# A nanobody against an archaeal biotin-protein ligase

The target is a biotin-protein ligase from a Micrarchaeota archaeon, or possibly one domain of it. The site combines a helix near the end of the chain with neighbouring loops and strands. All structures and binding changes described here are computed predictions, not measurements.

Target sequence: MRAEEKVKGGKLVCIELLAEGSTVASVKITGDFFLHPEDAIDSLERSLMGVDLASGESEIAARLKKALGDSQLIGASPDDLARLFRKAVIG

Starting nanobody: QVQLVESGGGLVQPRGSLRLSCAASGFTDSIAIISWYRQAPGKEREMVSTIHLKLGSTNYSDSVKGRFTISRDNAKNTVYLHMNSLKPEDTAVYYCNAMTEDGDPWGQGTQVTVSS

Predicted starting complex, target first:
């Protein structure tokens, strides 16, 4: 399952999901956004592991916001990533 | 603009069975996931079961695993919830929900009552 979008501000963002049954088994978030520290990407990806594919967009956004914490994300937002997650699930 | 209509609810004895139907209409090709939820009196609405229409994968809440089965008709516009070994605690209004590109519509609900 994959979605990509050029989000507001001109940055390309991509999310790739693999499902095992009805839940997320792997996540890869890539794109031209700025993320500091760079290893915060692991926290963002891990926060989506095991979530139900039917999860609401607001729940996904909340998970990503919590996982982002004090890390700096520019060129994409947790809301953008949650929208992409939903797009990837829908296909 | 997807519309959902639940049916098949009613009064049933403990250890009985019921089959609920969720009939979808409108832009049904846009539906990715159909879910069953229930809301018992005084409780929050809770997920019961889900089906991903392209992947065919299913999920169940722990409270219904092994007793309930979600399936769809090969005609593609109806999803079923087959409920077995019913208990008084299964008494609730059952709702179906669709995940679509244009929103997540709900049905009106169907009452299931398991006598104690």
């Amino acid at each position: 399952m994959r979605a990509e979008e050029k989000v507001k501000g001109g940055k390309l963002v991509c999310i790739e999901l693999l499902a095992e049954g009805s839940t997320v088994a792997s996540v890869k978030i890539t794109g031209d956004f700025f993320l500091h520290p760079e290893d915060a990407i692991d926290s963002l990806e891990r926060s989506l592991m095991g979530v139900d594919l039917a999860s609401g967009e607001s729940e996904i956004a909340a998970r990503l916001k919590k996982a982002l914490g004090d890390s700096q994300l520019i060129g994409a937002s947790p809301d953008d990533l949650a929208r992409l997650f939903r797009k990837a699930v829908i296909g | 603009q997807v519309q959902l209509v639940e049916s098949g609810g009613g009064l049933v004895q403990p250890r009985g069975s019921l089959r609920l139907s969720c009939a979808a209409s409108g832009f049904t090709d846009s539906i990715a996931i159909i879910s069953w939820y229930r809301q018992a009196p005084g409780k929050e609405r809770e997920m019961v079961s889900t089906i991903h229409l392209k992947l065919g994968s299913t999920n169940y809440s722990d409270s219904v695993k092994g007793r309930f089965t979600i399936s769809r008709d090969n005609a593609k516009n109806t999803v079923y919830l087959h409920m077995n070994s019913l208990k008084p605690e299964d008494t609730a209004v059952y709702y179906c929900n669709a995940m679509t590109e244009d929103g997540d519509p709900w049905g009106q609900g169907t009452q299931v009552t398991v006598s104690s």

Numbering is sequential along each chain rather than by an antibody scheme. Each round changes the parent sequence, the best binder so far.

At the start, the binder's Ala32, Ile33, Thr50 and Met99 rest against a greasy patch formed by the target's Leu53, Ala54 and Ile90. The binder's Ser57 and Asn59 reach the target's Gly21, Ser22 and Asp52, while its Thr100 and Asp104 hold the target's Arg86.

## The greasy patch and its surroundings

Does changing alanine 32 to asparagine, serine 35 to phenylalanine and glycine 103 to phenylalanine affect binding? It seems to: predicted binding weakens sharply. The old residues lay against the target's Ile90 and near its Ala54 and Arg86, respectively. All three replacements are larger, so crowding is plausible, but the variant has no reliable modelled pose to inspect.

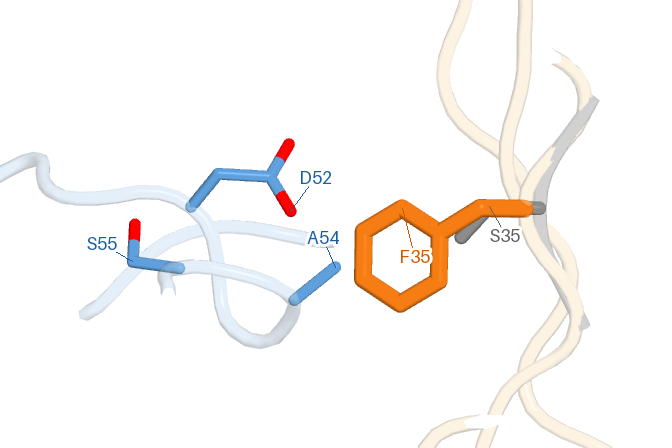
Serine 35 to phenylalanine, overlaid on the parent's pose near the target's Asp52, Ala54 and Ser55, with the old side chain gray, the new one orange and target residues blue. Only one of the repeated predictions is pictured each time, with dashes for its possible hydrogen bonds; only those that persist from model to model count as bonds in the text.

Is the variant with leucine 55 to tryptophan and methionine 99 to glutamate a stronger or weaker binder? Much weaker, by prediction, with no clear docking position. The binder's Leu55 only grazed the target's Leu53, but Met99 sat on its Ala54 and Ile90. A charge may be costly on that oily surface, though the tryptophan could also be responsible.

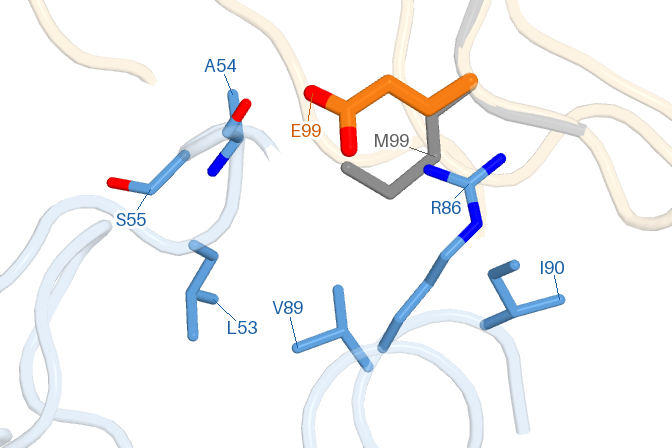
Methionine 99 to glutamate, overlaid on the parent's pose near the target's Ala54, Arg86 and Ile90.

Does threonine 28 to valine help or hurt? Neither: predicted binding stays about level, and the parent is kept. Neither side chain makes lasting contact with the target, which probably explains the indifference.

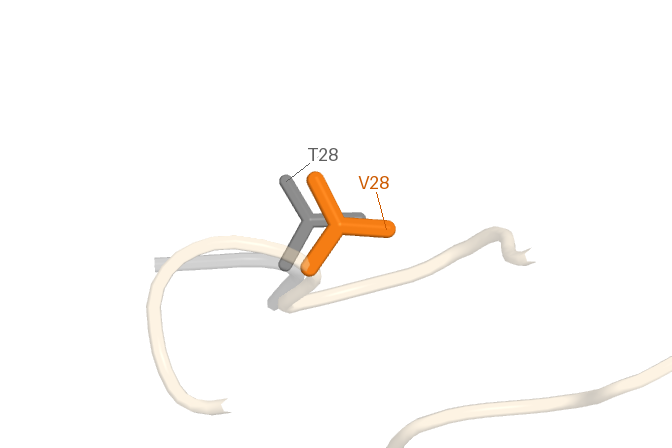
Threonine 28 to valine, with no target residue close enough to draw.

What happens to affinity with isoleucine 33 to valine, leucine 55 to methionine and asparagine 59 to aspartate? Predicted affinity falls. The shorter valine keeps the target's Ala54 but loses Leu53, and the methionine reaches the target's Met1. Residue 59 now hydrogen-bonds to the target's Ser22 instead of Asp52, whose negative charge may repel it. New contacts from the binder's Lys54 and Met99 to the helix evidently do not compensate.

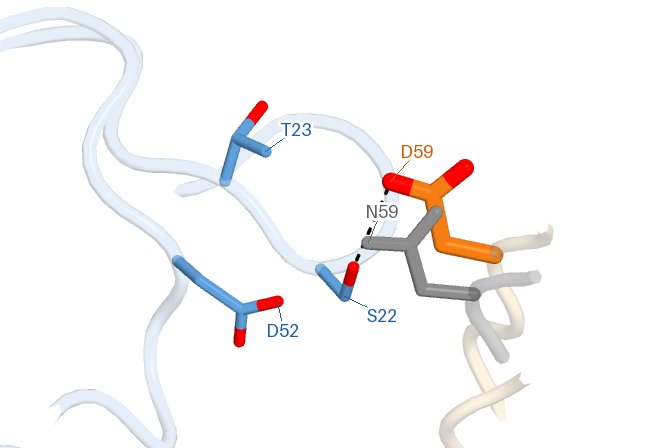
Asparagine 59 to aspartate beside the target's Ser22, Thr23 and Asp52.

## The rim of the site

Should we expect alanine 32 to serine, glycine 103 to isoleucine and aspartate 104 to lysine to leave binding intact? No, the model predicts a large change for the worse and cannot settle on a pose. The binder's Asp104 formed a salt bridge with the target's Arg86. Lysine would put like charges together, making it the leading suspect of the three.

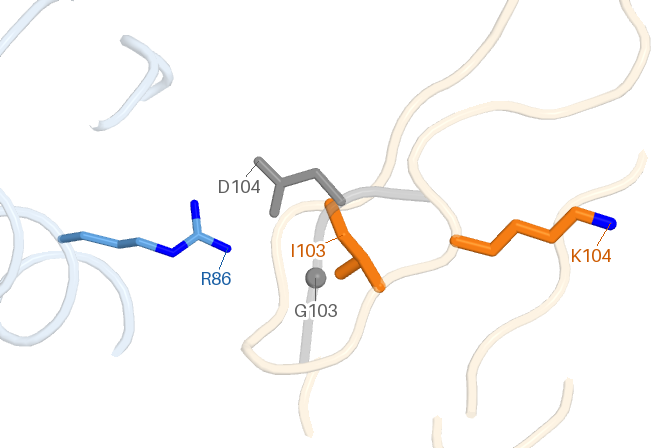
Aspartate 104 to lysine and glycine 103 to isoleucine, overlaid on the parent's pose near the target's Arg86.

Does leucine 55 to phenylalanine affect binding? It seems to: predicted binding weakens. The ring trades a light touch on the target's Leu53 for packing against Met1, as methionine did. The contacts do not explain why that trade costs binding.

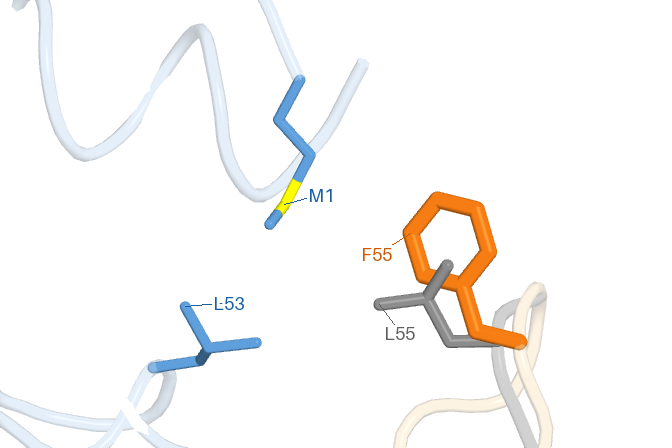
Leucine 55 to phenylalanine beside the target's Met1 and Leu53.

Is the variant with glycine 103 to alanine and aspartate 104 to valine stronger or weaker? Far weaker in the prediction, with no dependable pose. Valine cannot form a salt bridge with the target's Arg86, so losing the acid may be enough, although the alanine is not tested alone.

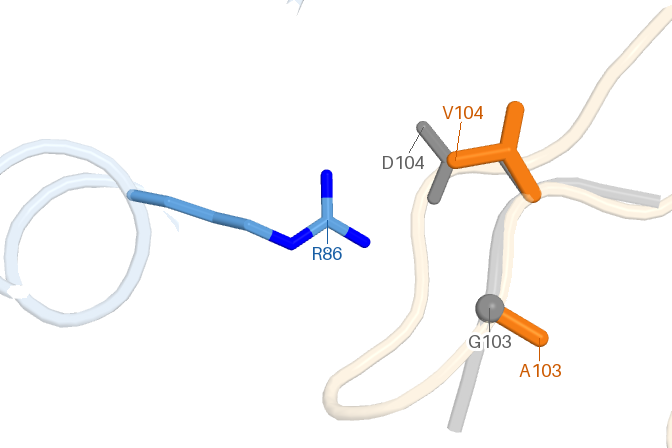
Aspartate 104 to valine and glycine 103 to alanine, overlaid on the parent's pose near the target's Arg86.

## The target's loops and helix

Do threonine 50 to phenylalanine and glutamate 101 to isoleucine help or hurt? They help predicted binding, and both enter the parent sequence. Threonine reached only the target's Ala54, whereas the broad ring covers Ser22, Asp52, Leu53 and Ala54. The binder's Met47 also meets that alanine. Residue 101 still just brushes the target's Ile90, so the contacts point to the phenylalanine without isolating it.

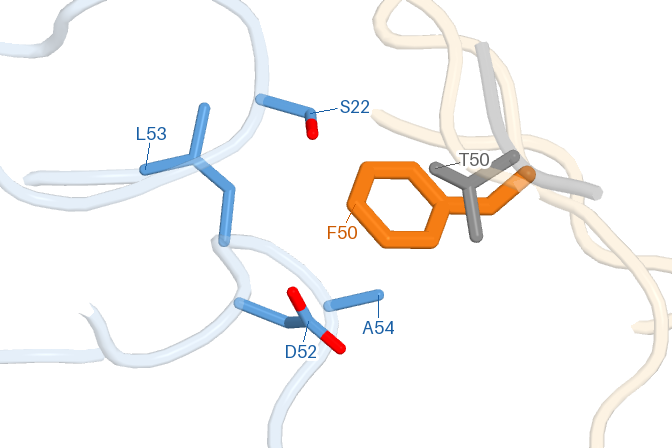
Threonine 50 to phenylalanine among the target's Ser22, Asp52, Leu53 and Ala54.

What happens to affinity with alanine 32 to glycine? Predicted affinity rises, and the glycine is carried forward. Residue 32 gives up most of its contact with the target's Ile90, but the binder's Met99 now leans on the target's Arg86, and the backbone of its Gly103 hydrogen-bonds there. Removing a methyl group may let the binder settle closer to the helix.

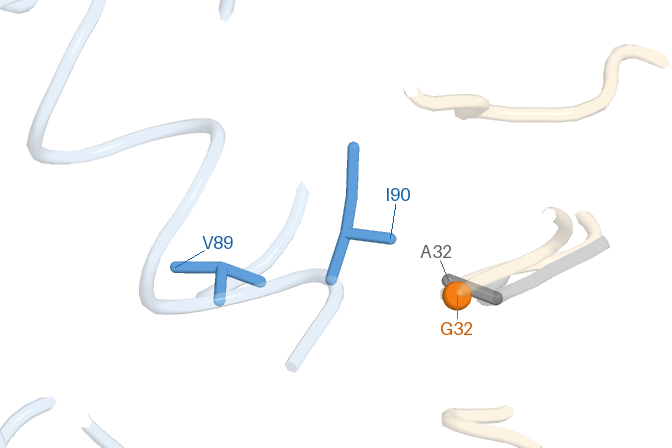
Alanine 32 to glycine near the target's Val89 and Ile90.

Should we expect aspartate 29 to serine, methionine 99 to glutamine and glycine 103 to leucine to change binding? Yes, for the better, according to the model, and all three join the parent. Residue 29 stays clear of the target. Glutamine exchanges methionine's packing for a hydrogen bond to the backbone of the target's Ala54, and leucine preserves the backbone bond to Arg86. The binder's Ile33 gains the target's Ile90, while its Ile101 adds another backbone bond to the arginine. Credit cannot be divided, but bulk at 103 is evidently tolerable in this setting.

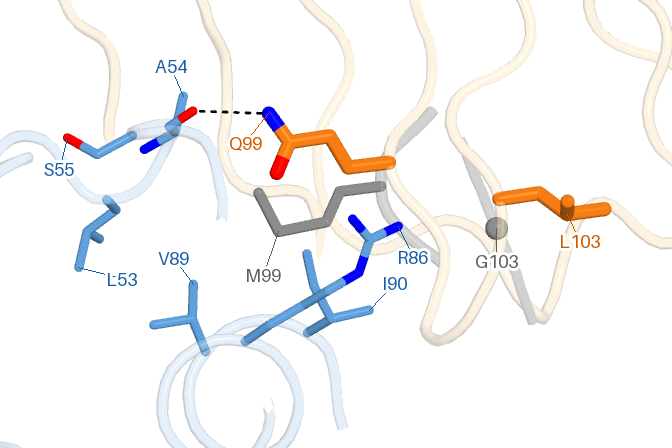
Methionine 99 to glutamine and glycine 103 to leucine near the target's Ala54, Arg86 and Ile90.

Does changing asparagine 59 to lysine and aspartate 104 to tryptophan affect binding? It seems to: predicted binding drops steeply. Lysine swaps a hydrogen bond to the target's Ser22 for a salt bridge with Asp52, while tryptophan lies against Arg86 without pairing its charge. The binder's Leu103 loses its bond to that arginine, and its Ile101 slips from the target's Ile90. One salt bridge apparently cannot stand in for another.

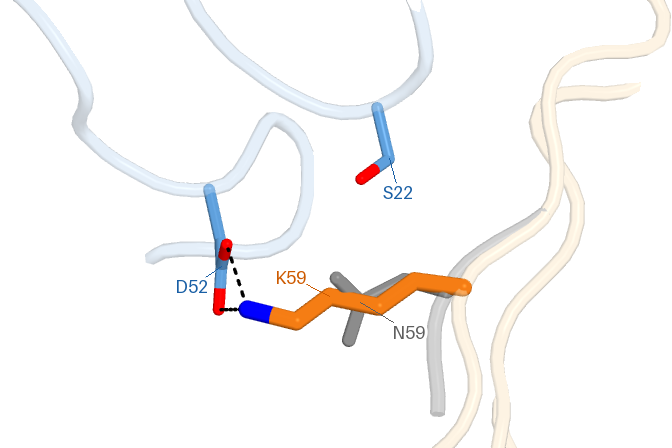
Asparagine 59 to lysine beside the target's Ser22 and Asp52.

Is the variant with glycine 32 to alanine, isoleucine 101 to glutamate and leucine 103 to glycine stronger or weaker? It is predicted to be much weaker. These reversions restore residue 32's contact with the target's Ile90, but the binder's Ile33 loses it. Residues 101 and 103 both lose their backbone bonds to the target's Arg86, and 101 no longer packs on Lys87 and Ile90. Together, the parent's residues seem to seat the binder on the helix.

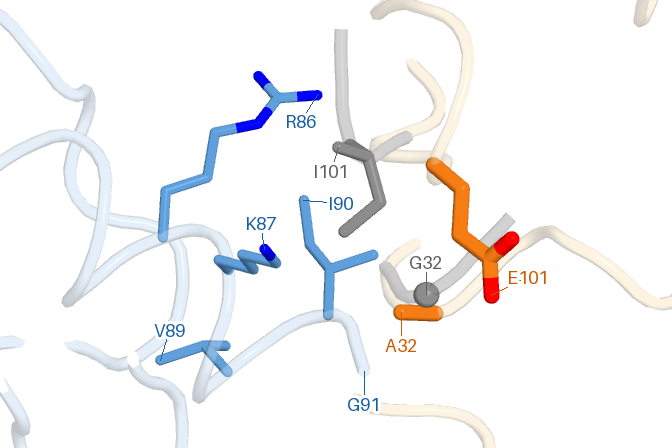
Isoleucine 101 to glutamate and glycine 32 to alanine near the target's Arg86, Lys87 and Ile90.

## The hydrogen-bond network

Do isoleucine 33 to phenylalanine and phenylalanine 50 to tyrosine help or hurt? They hurt predicted binding badly. Residue 33 shifts from the target's Ile90 to Val89, and the tyrosine hydrogen-bonds to its Ser22 backbone and Asp52 but leaves Leu53. The binder's Asn59 and Gln99 gain bonds, yet its Ser57 and Asn59 loosen their hold on the target's Ser22, and its Ile101 loses the bond to Arg86. The extra bulk may disturb the fit more than the new bonds repay.

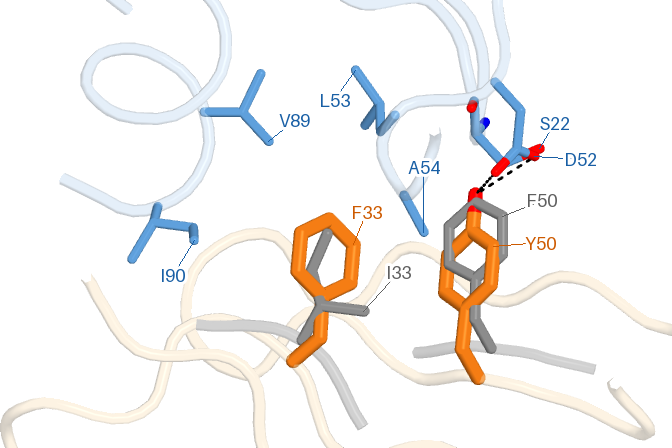
Phenylalanine 50 to tyrosine and isoleucine 33 to phenylalanine near the target's Ser22, Asp52, Leu53, Ala54 and Val89.

What happens to affinity with serine 57 to lysine? Predicted affinity falls. Serine hydrogen-bonded to the backbone of the target's Gly21 and touched Ser22, whereas lysine merely rests on Gly21. A short hydroxyl side chain seems better matched to this loop.

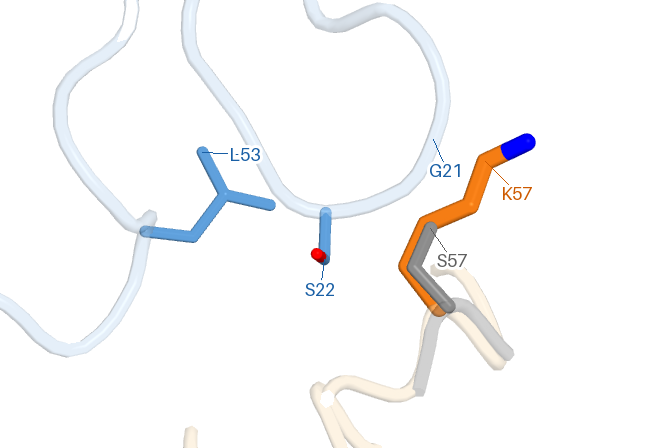
Serine 57 to lysine beside the target's Gly21, Ser22 and Leu53.

Should we expect glutamine 99 to phenylalanine and threonine 100 to tyrosine to leave binding intact? No, predicted binding is far worse, and the pose becomes uncertain. Phenylalanine cannot reproduce glutamine's bond to the target's Ala54, and two rings may crowd the backbone contact between residue 100 and the target's Arg86.

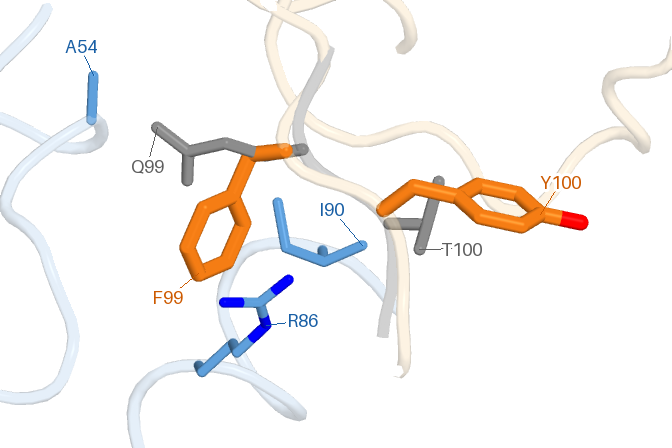
Glutamine 99 to phenylalanine and threonine 100 to tyrosine, overlaid on the parent's pose near the target's Ala54, Arg86 and Ile90.

Does threonine 100 to alanine affect binding? It seems to: predicted binding weakens. Alanine keeps its backbone bond to the target's Arg86, but the binder's neighbouring Ile101 loses its own, along with its contact with the target's Lys87. Threonine's branched side chain may help shape the loop.

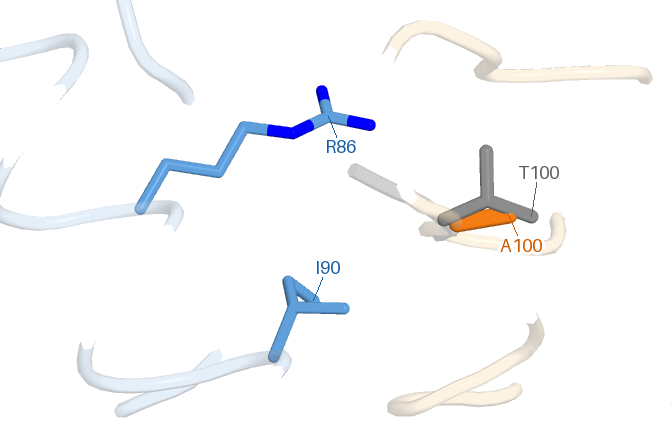
Threonine 100 to alanine near the target's Arg86 and Ile90.

## What this target wants

The best design carries Ser29, Gly32, Phe50, Gln99, Ile101 and Leu103. It is predicted to bind far better than the starting nanobody, with a confidently modelled interface.

Its sequence is: QVQLVESGGGLVQPRGSLRLSCAASGFTSSIGIISWYRQAPGKEREMVSFIHLKLGSTNYSDSVKGRFTISRDNAKNTVYLHMNSLKPEDTAVYYCNAQTIDLDPWGQGTQVTVSS

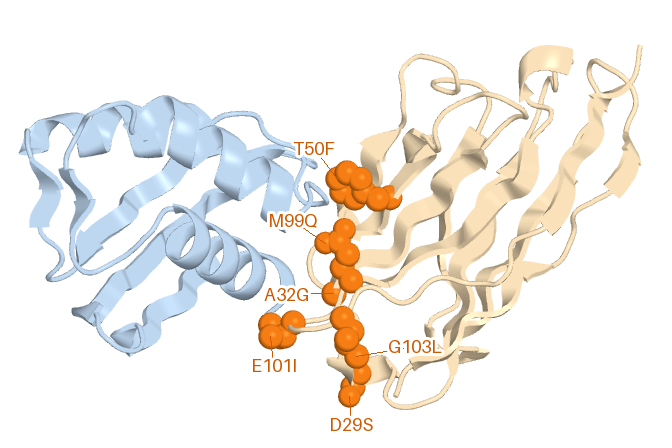
The final complex, with the target pale blue, the binder pale orange and side chains that differ from the start as orange spheres.

The predictions favor surrounding the target's Arg86 with an acid at binder position 104 and backbone hydrogen bonds from 100, 101 and 103, apparently supported by threonine at 100. Over the target's Leu53, Ala54 and Ile90, they favor well-fitted hydrophobic residues: the binder's Ile33, Phe50 and Ile101, with glycine at 32 leaving room.

Polar contacts complete the modelled interface. The binder's Ser57 and Asn59 hold the target's Gly21 and Ser22, while its Gln99, His52 and Lys54 bond to the backbone of the target's Ala54, Val89 and Gly91, respectively.

The predictions argue against phenylalanine at binder position 55, lysine at 57 and alanine at 100. With less certainty, since these changes came in groups, they also argue against losing the acid at 104, placing a charge at 59 or 99, and adding bulk at 33, 35 or 100.